# Side-chain substitutions in a minibinder against a DUF5675 protein

The target was a DUF5675 domain-containing protein from Bacteroidota, and the sequence used here may represent just one domain of it.

Target sequence: MKAKLIRLVQEAKQTLDAFLFFDDDVNLIFECKALELPDRNNDNSISRVPEGKYTCKLRYSEKYGWHYILLNVKGRELILIHFGNYYTDTRGCIIVGNAFTDINGDGFRDVTSSKKTLKRILEIAPAEFELIIVNE

The binder was an 83-residue minibinder that faced the target with a set of β-strands and their connecting loops.

Starting binder sequence: QKLSEAQKIKHAKKVAKDMLKKEGLGKAKNIKIKTRVNMAEMDFEADGEKYEIEFFKNEEGEWVAEVYDKDGNEVYDVIVDEN

Structure prediction before any mutation:
Amino acid sequence: MKAKLIRLVQEAKQTLDAFLFFDDDVNLIFECKALELPDRNNDNSISRVPEGKYTCKLRYSEKYGWHYILLNVKGRELILIHFGNYYTDTRGCIIVGNAFTDINGDGFRDVTSSKKTLKRILEIAPAEFELIIVNE
Amino acid sequence: QKLSEAQKIKHAKKVAKDMLKKEGLGKAKNIKIKTRVNMAEMDFEADGEKYEIEFFKNEEGEWVAEVYDKDGNEVYDVIVDEN
Repeated sequence: MKAKLIRLVQEAKQTLDAFLFFDDDVNLIFECKALELPDRNNDNSISRVPEGKYTCKLRYSEKYGWHYILLNVKGRELILIHFGNYYTDTRGCIIVGNAFTDINGDGFRDVTSSKKTLKRILEIAPAEFELIIVNE
Repeated sequence: QKLSEAQKIKHAKKVAKDMLKKEGLGKAKNIKIKTRVNMAEMDFEADGEKYEIEFFKNEEGEWVAEVYDKDGNEVYDVIVDEN
């Protein structure tokens, strides 16, 4: 399996993504949305991670349950794919959801159905997969 | 289209009641609710198990509810009619 995170737009507080999952025959089998921080030079706690190819590995924590961690992110630790709704829920992690809409009223689009979306990713993805992050 | 805080709370409680009836479970207890402009989050317990409702206005303008168990599995969802 391979996944592709396509960064569609960067706003003042956040980056909005399409998140695509492909089987070994390169068929698109699942598509969702993701929310990240803006590009701030890969600085800890405030920046999305650089474009490139990463290995994602299945991980468990009490806070997020089952999820994925990106391996070997230069200068960063604990860059996860996890649930959340708002840009304030991430310090550089990738938050997944099914759609963009402003549910807290702050003028910035949020992601919805985040736990449901993460569960679908966990059902379709193996314990380890390749992620390619690109700008559109 | 807009729902007041009281309306969001009323709908979330009704969703919990409908889900518990469908699952053959007892009444909701230890209810905790947090509301936002276009969302309500409700935690509750029934028959010793914990549940969470996310009730929110989707991108099409519909109010939807998703109910999750303690392990994050979705056990119920519905599009809520405001009438």

The site on the target included a strand and loop running from Ala99 to Gly105, with Tyr86 nearby. This stretch offered backbone groups for hydrogen bonding and the nonpolar side chain of Ile103. The site continued past Thr112 and Ser113 to a helix carrying the positively charged Lys115, Lys116 and Lys119.

Every structure and binding outcome described here was computed from predicted complexes, and none was measured. Each candidate made one substitution in the reference, meaning the best design up to that point, beginning with the starting binder.

1. Changing Glu74 to Leu, in a binder loop, was expected to reduce affinity. The glutamate had rested against target Lys116 and formed a salt bridge with it. The model could not place the leucine variant reliably, so its contacts were unknown, but the loss of that charge pair was a plausible cause. The starting design remained the reference.

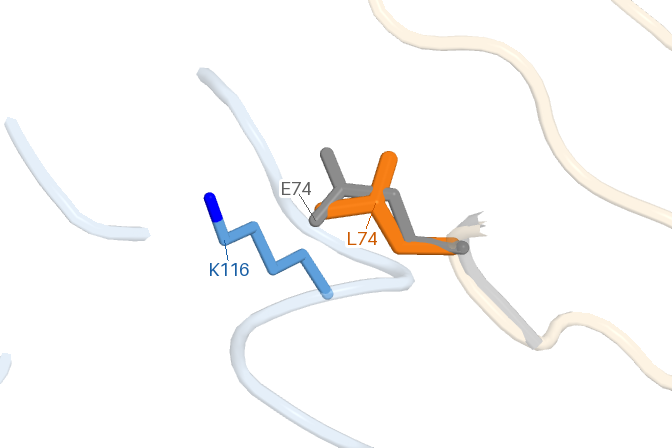
Binder Glu74 (gray) to Leu (orange) beside target Lys116 (blue), with the variant laid onto the earlier design's pose. The close-ups each come from a single predicted structure, whose polar contacts are dashed; the description keeps to bonds found in a majority of the models.

2. Lys57 to Leu, in the binder's third strand, was predicted to be advantageous. The lysine had only grazed target Thr101 and Ile103, and the leucine did the same, so the contacts did not explain the gain. Leu57 was carried forward in the new reference.

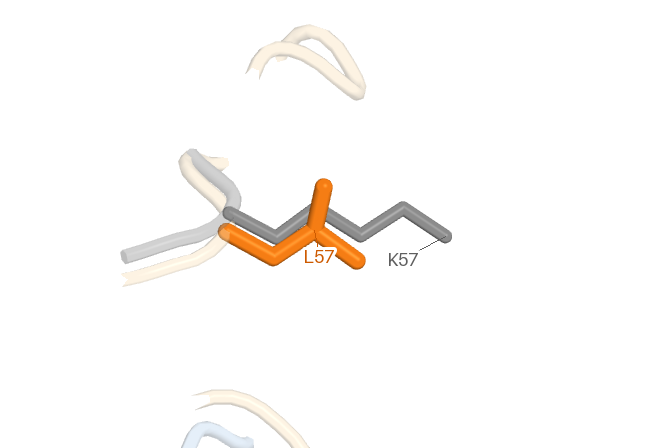
Lys57 to Leu on the binder, with no target residue close enough to be drawn.

3. With Asn38 changed to Leu in a loop, the binder was far less likely to bind, by the model. Asn38 had hydrogen-bonded to the backbone of target Asp102, and it had both packed against Ile103 and shared a backbone-to-backbone hydrogen bond with it. No dependable pose emerged for the variant. Leucine is similar in size but lacks the polar amide, which suggested that side-chain hydrogen bonding mattered here. Asn38 stayed.

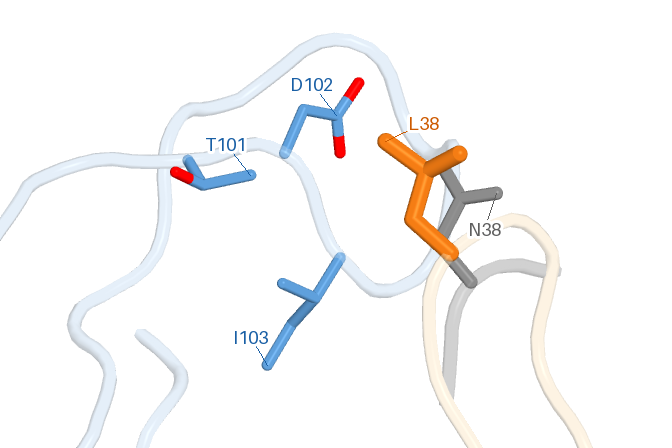
Binder Asn38 to Leu, shown with target Thr101, Asp102 and Ile103.

4. Leu57 to Val, in the third strand, was predicted to be severely damaging. Leucine had made only glancing contact with target Thr101 and Ile103, and the valine variant's placement was uncertain, leaving no clear explanation at the interface. Valine is shorter and branches closer to the backbone, so shape may have counted for more than nonpolar character alone. The reference kept Leu57.

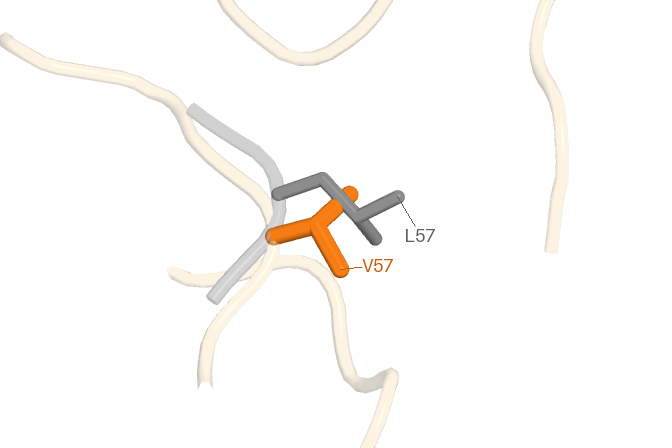
Leu57 to Val on the binder, with no target residue near enough to show.

5. Also in the third strand, Glu54 to Leu was expected to reduce affinity sharply. The glutamate had merely brushed target Asn85 and Lys115, and the variant gave no trustworthy complex to compare. A negative charge near Lys115 may have helped even without close contact, since electrostatic attraction reaches farther than packing does. The substitution was dropped.

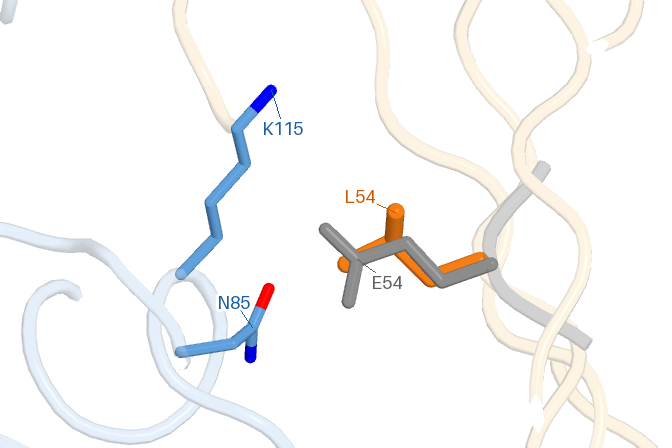
Binder Glu54 to Leu, near target Asn85 and Lys115.

6. Arg36 to Phe, in the first strand, made the candidate much less likely to bind, by the model. In the reference, arginine lay against target Asn104, whereas phenylalanine lay against Ile103 in a shifted pose. Binder Val37 gained a backbone hydrogen bond with Ile103, Glu54 gained a hydrogen bond to target Ser113, and Glu52 moved its salt bridge from target Lys115 to Lys116. Meanwhile, binder Asn38 and Glu59 lost their packing on Ile103 and Ala99, respectively. The new contacts apparently did not make up for the disturbed arrangement, and Arg36 was retained.

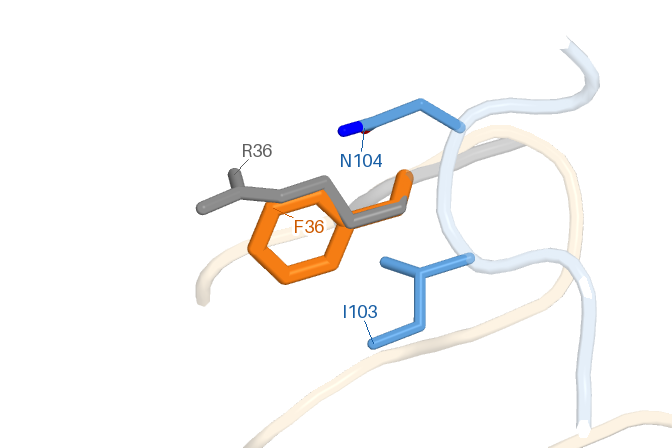
Binder Arg36 to Phe with target Ile103 and Asn104, the old binder laid onto the new pose.

7. The substitution of Phe56 to Gly, in the third strand, was predicted to be highly damaging. The aromatic ring had sat against target Thr112, and without it the model found no convincing pose. Glycine removes the side chain and also favors strands poorly, so lost packing and a looser backbone could both have contributed. The reference was unchanged.

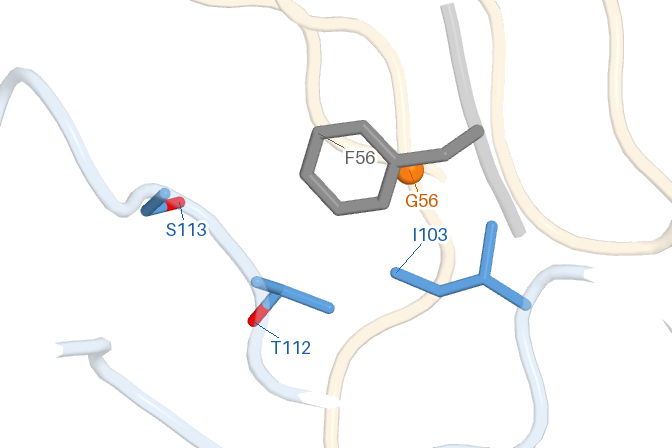
Binder Phe56 to Gly, alongside target Ile103, Thr112 and Ser113.

8. Arg36 to Lys, in the first strand, was predicted to be tolerated, ranking about level with the reference. Lysine leaned on target Asn104 just as arginine had. Set beside the phenylalanine result, this suggested that a long, flexible, positively charged side chain suited the position. With no clear gain, the reference kept its arginine.

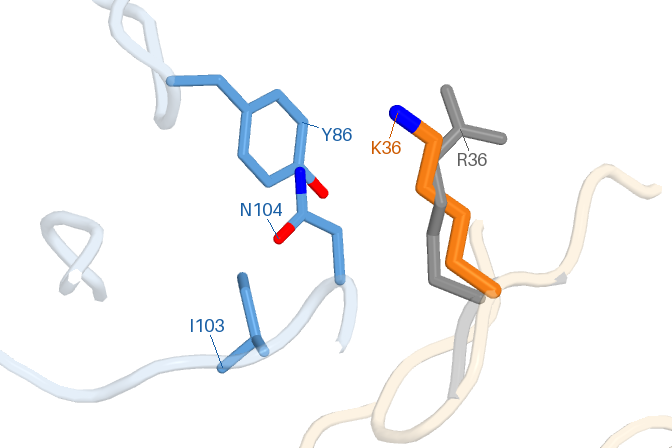
Binder Arg36 to Lys, shown with target Tyr86, Ile103 and Asn104.

9. Changing loop residue Glu74 to Ile was expected to reduce affinity. The packing and salt bridge with target Lys116 disappeared, and isoleucine found no consistent partner. The pose shifted too: binder Arg36 moved from target Asn104 to Ile103, Val37 gained a backbone hydrogen bond with Ile103, and Asn38 came to rest on Asp102. Binder Glu52 lost its salt bridge to Lys115, and Glu59 came away from Ala99. Both nonpolar replacements had now fared worse than Glu74, pointing to the value of its charge, and it stayed.

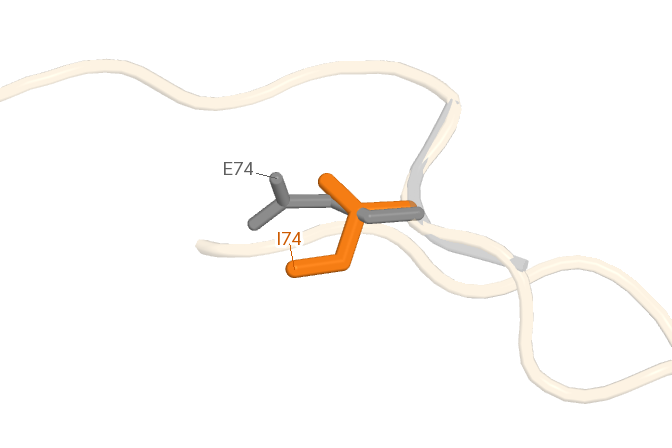
Glu74 to Ile, with the old binder laid onto the new pose and no target residue close enough to be drawn.

10. Phe56 to Met, in the third strand, left the binder far less likely to bind, by the model. Whether methionine could take over the ring's contact with target Thr112 was unclear, because the complex could not be predicted with confidence. Methionine is large and nonpolar but flexible, so the position seemed to depend on the flat, rigid shape of phenylalanine. The candidate was set aside.

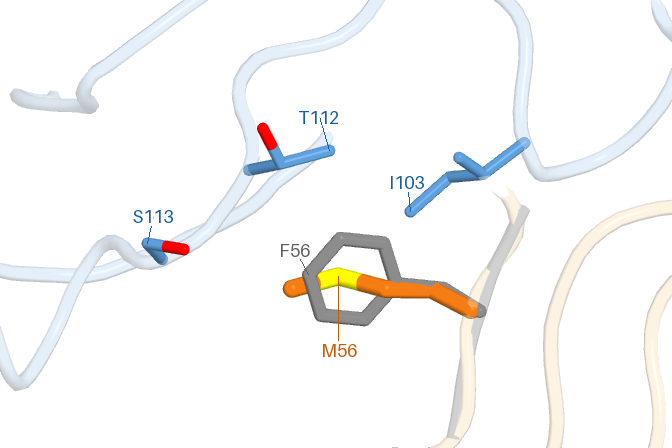
Binder Phe56 to Met with target Ile103, Thr112 and Ser113, the variant laid onto the earlier design's pose.

11. In the loop after the first strand, Val37 to Thr was predicted to be strongly damaging. Valine had nestled against target Asn104 and Gly105. Threonine still touched Gly105 but traded the packing on Asn104 for a hydrogen bond to its backbone. The two side chains have nearly the same shape, so the new bond may have failed to repay the cost of removing a hydroxyl from water and losing a methyl group. Val37 remained.

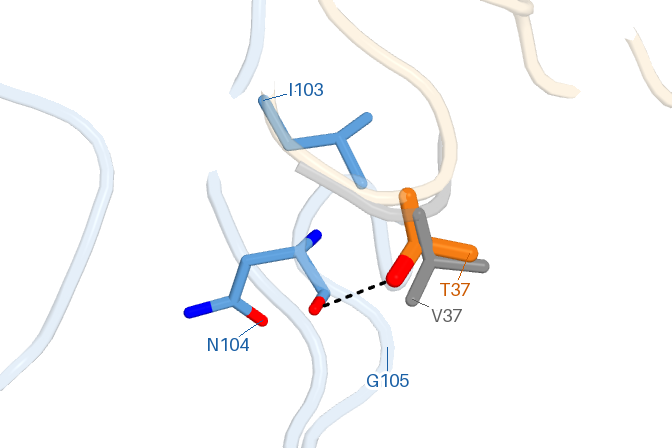
Binder Val37 to Thr, next to target Ile103, Asn104 and Gly105.

12. Gly72 to Phe, in the loop after the fourth strand, was expected to enhance affinity greatly. Glycine had scarcely reached target Lys115, whereas the ring packed against Tyr64, Gly65, Phe83 and Lys115. Binder Glu54 also gained a salt bridge with Lys115. The benefit probably came from covering a patch where aromatic residues and the hydrocarbon stem of a lysine could accommodate a large nonpolar group. This candidate, carrying Leu57 and Phe72, became the reference.

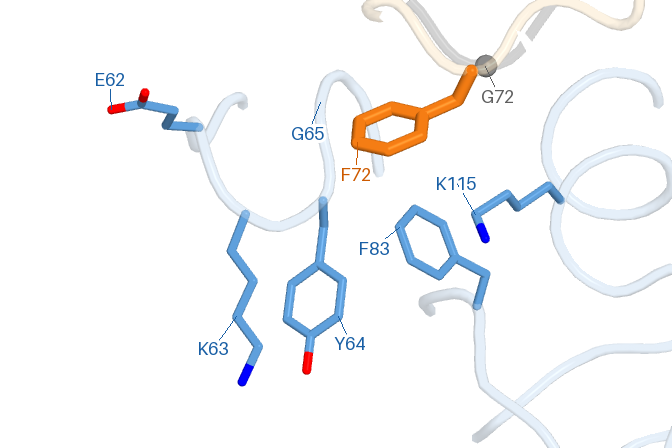
Binder Gly72 to Phe, among target Glu62, Lys63, Tyr64, Gly65, Phe83 and Lys115.

13. For Phe56 to Thr, in the third strand, the model predicted a large reduction in affinity. The ring that had covered target Thr112 was gone, and the variant had no reliable placement. Threonine generally suits strands well, so its poor showing alongside glycine and methionine implicated the missing ring more than backbone flexibility. Phe56 was kept.

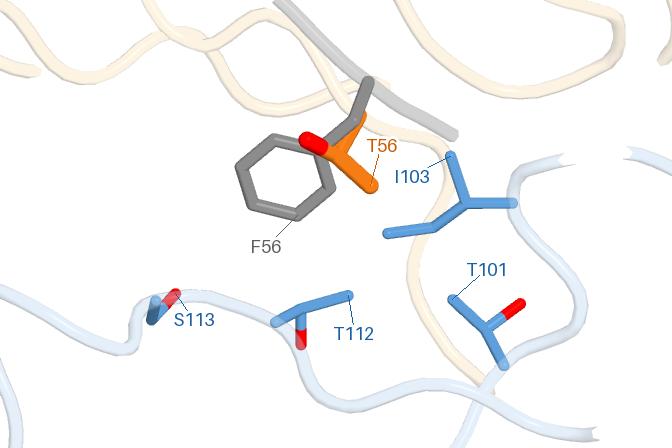
Binder Phe56 to Thr, shown with target Thr101, Ile103, Thr112 and Ser113.

14. Glu82 to Val, in the loop at the binder's C-terminal end, made the candidate more likely to bind, by the model. Neither residue had a persistent contact with the target. Elsewhere, binder Glu74 stopped packing against target Lys116 while keeping its salt bridge. These contacts did not account for the improvement. Val82 joined Leu57 and Phe72 in the reference.

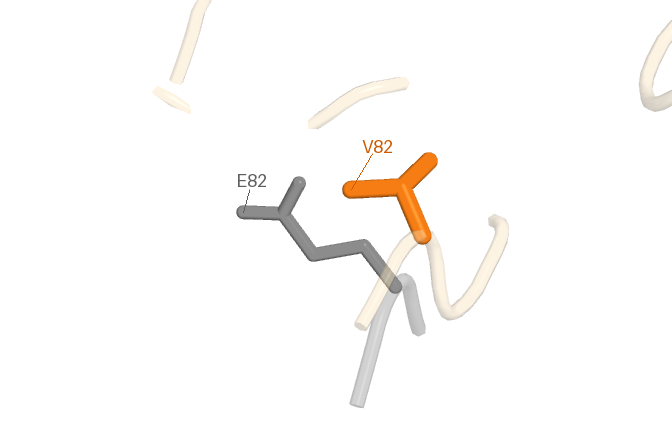
Glu82 to Val on the binder, with no target residue near enough to appear.

15. At the loop position Asn38, a change to Lys was predicted to be damaging. Lysine preserved both the packing and the backbone-to-backbone hydrogen bond with target Ile103, but lost the bond to the backbone of Asp102. This again suggested that the asparagine amide supplied a useful hydrogen bond, and the reference stood.

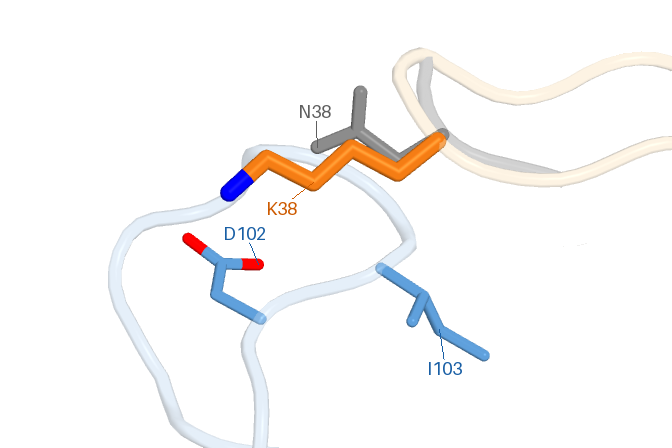
Binder Asn38 to Lys, beside target Asp102 and Ile103.

16. Phe72 to Gln, in the loop after the fourth strand, was expected to reduce affinity. Glutamine still lay against target Phe83 and Lys115 but no longer against Tyr64 or Gly65. Its narrower, polar side chain presumably covered this patch less well than the ring, so Phe72 stayed.

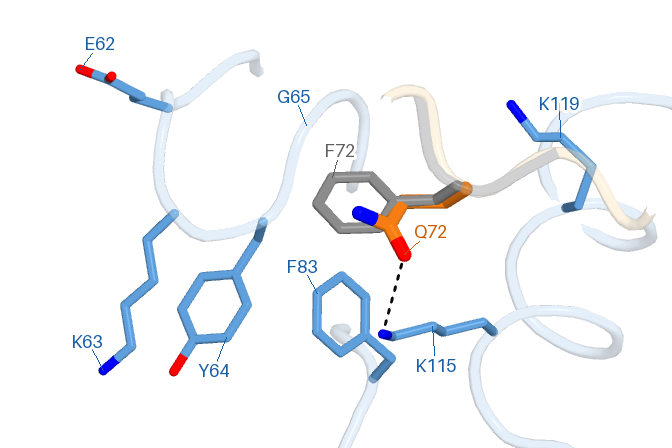
Binder Phe72 to Gln, with surrounding target residues including Tyr64, Gly65, Phe83 and Lys115.

The best design overall was candidate 14, which combined Lys57 to Leu, Gly72 to Phe and Glu82 to Val. By the model, it was far more likely to bind than the starting design, and its interface was predicted with confidence.

Final binder sequence: QKLSEAQKIKHAKKVAKDMLKKEGLGKAKNIKIKTRVNMAEMDFEADGEKYEIEFFLNEEGEWVAEVYDKDFNEVYDVIVDVN

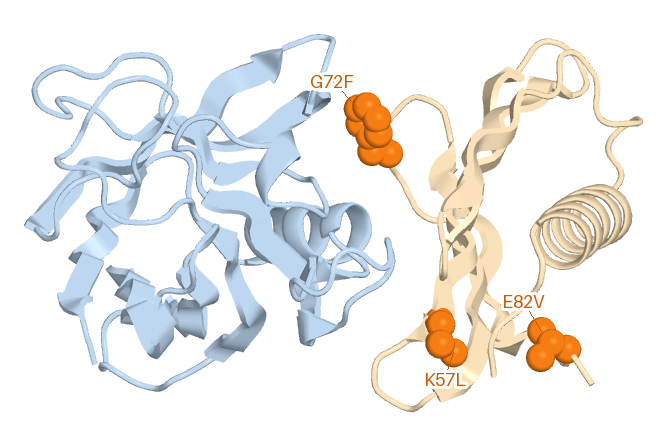
The whole final complex, with the target in pale blue, the binder in pale orange and the side chains that differ from the start as orange spheres.

Taken together, the predictions favored a binder with two well-placed aromatic rings: Phe56 against target Thr112, and Phe72 across target Tyr64, Gly65, Phe83 and Lys115. Along the target loop from Asp102 to Gly105, they favored arginine or lysine at binder position 36, nonpolar valine at 37 and hydrogen-bonding asparagine at 38.

Opposite the lysine-rich helix, the model preferred acidic side chains. In the final design, binder Glu52 and Glu54 paired with target Lys115, while Glu66, Glu74 and Asp77 paired with Lys116, although only positions 54 and 74 were tested. Leucine at 57 and valine at 82 were also favored, for reasons the contacts did not reveal.

The changes to avoid, according to the predictions, were removing either ring, replacing Glu54 or Glu74 with nonpolar residues, giving up the amide at 38 and putting phenylalanine at 36. Even conservative-looking swaps, Val37 to Thr and Leu57 to Val, carried a large predicted cost against this target.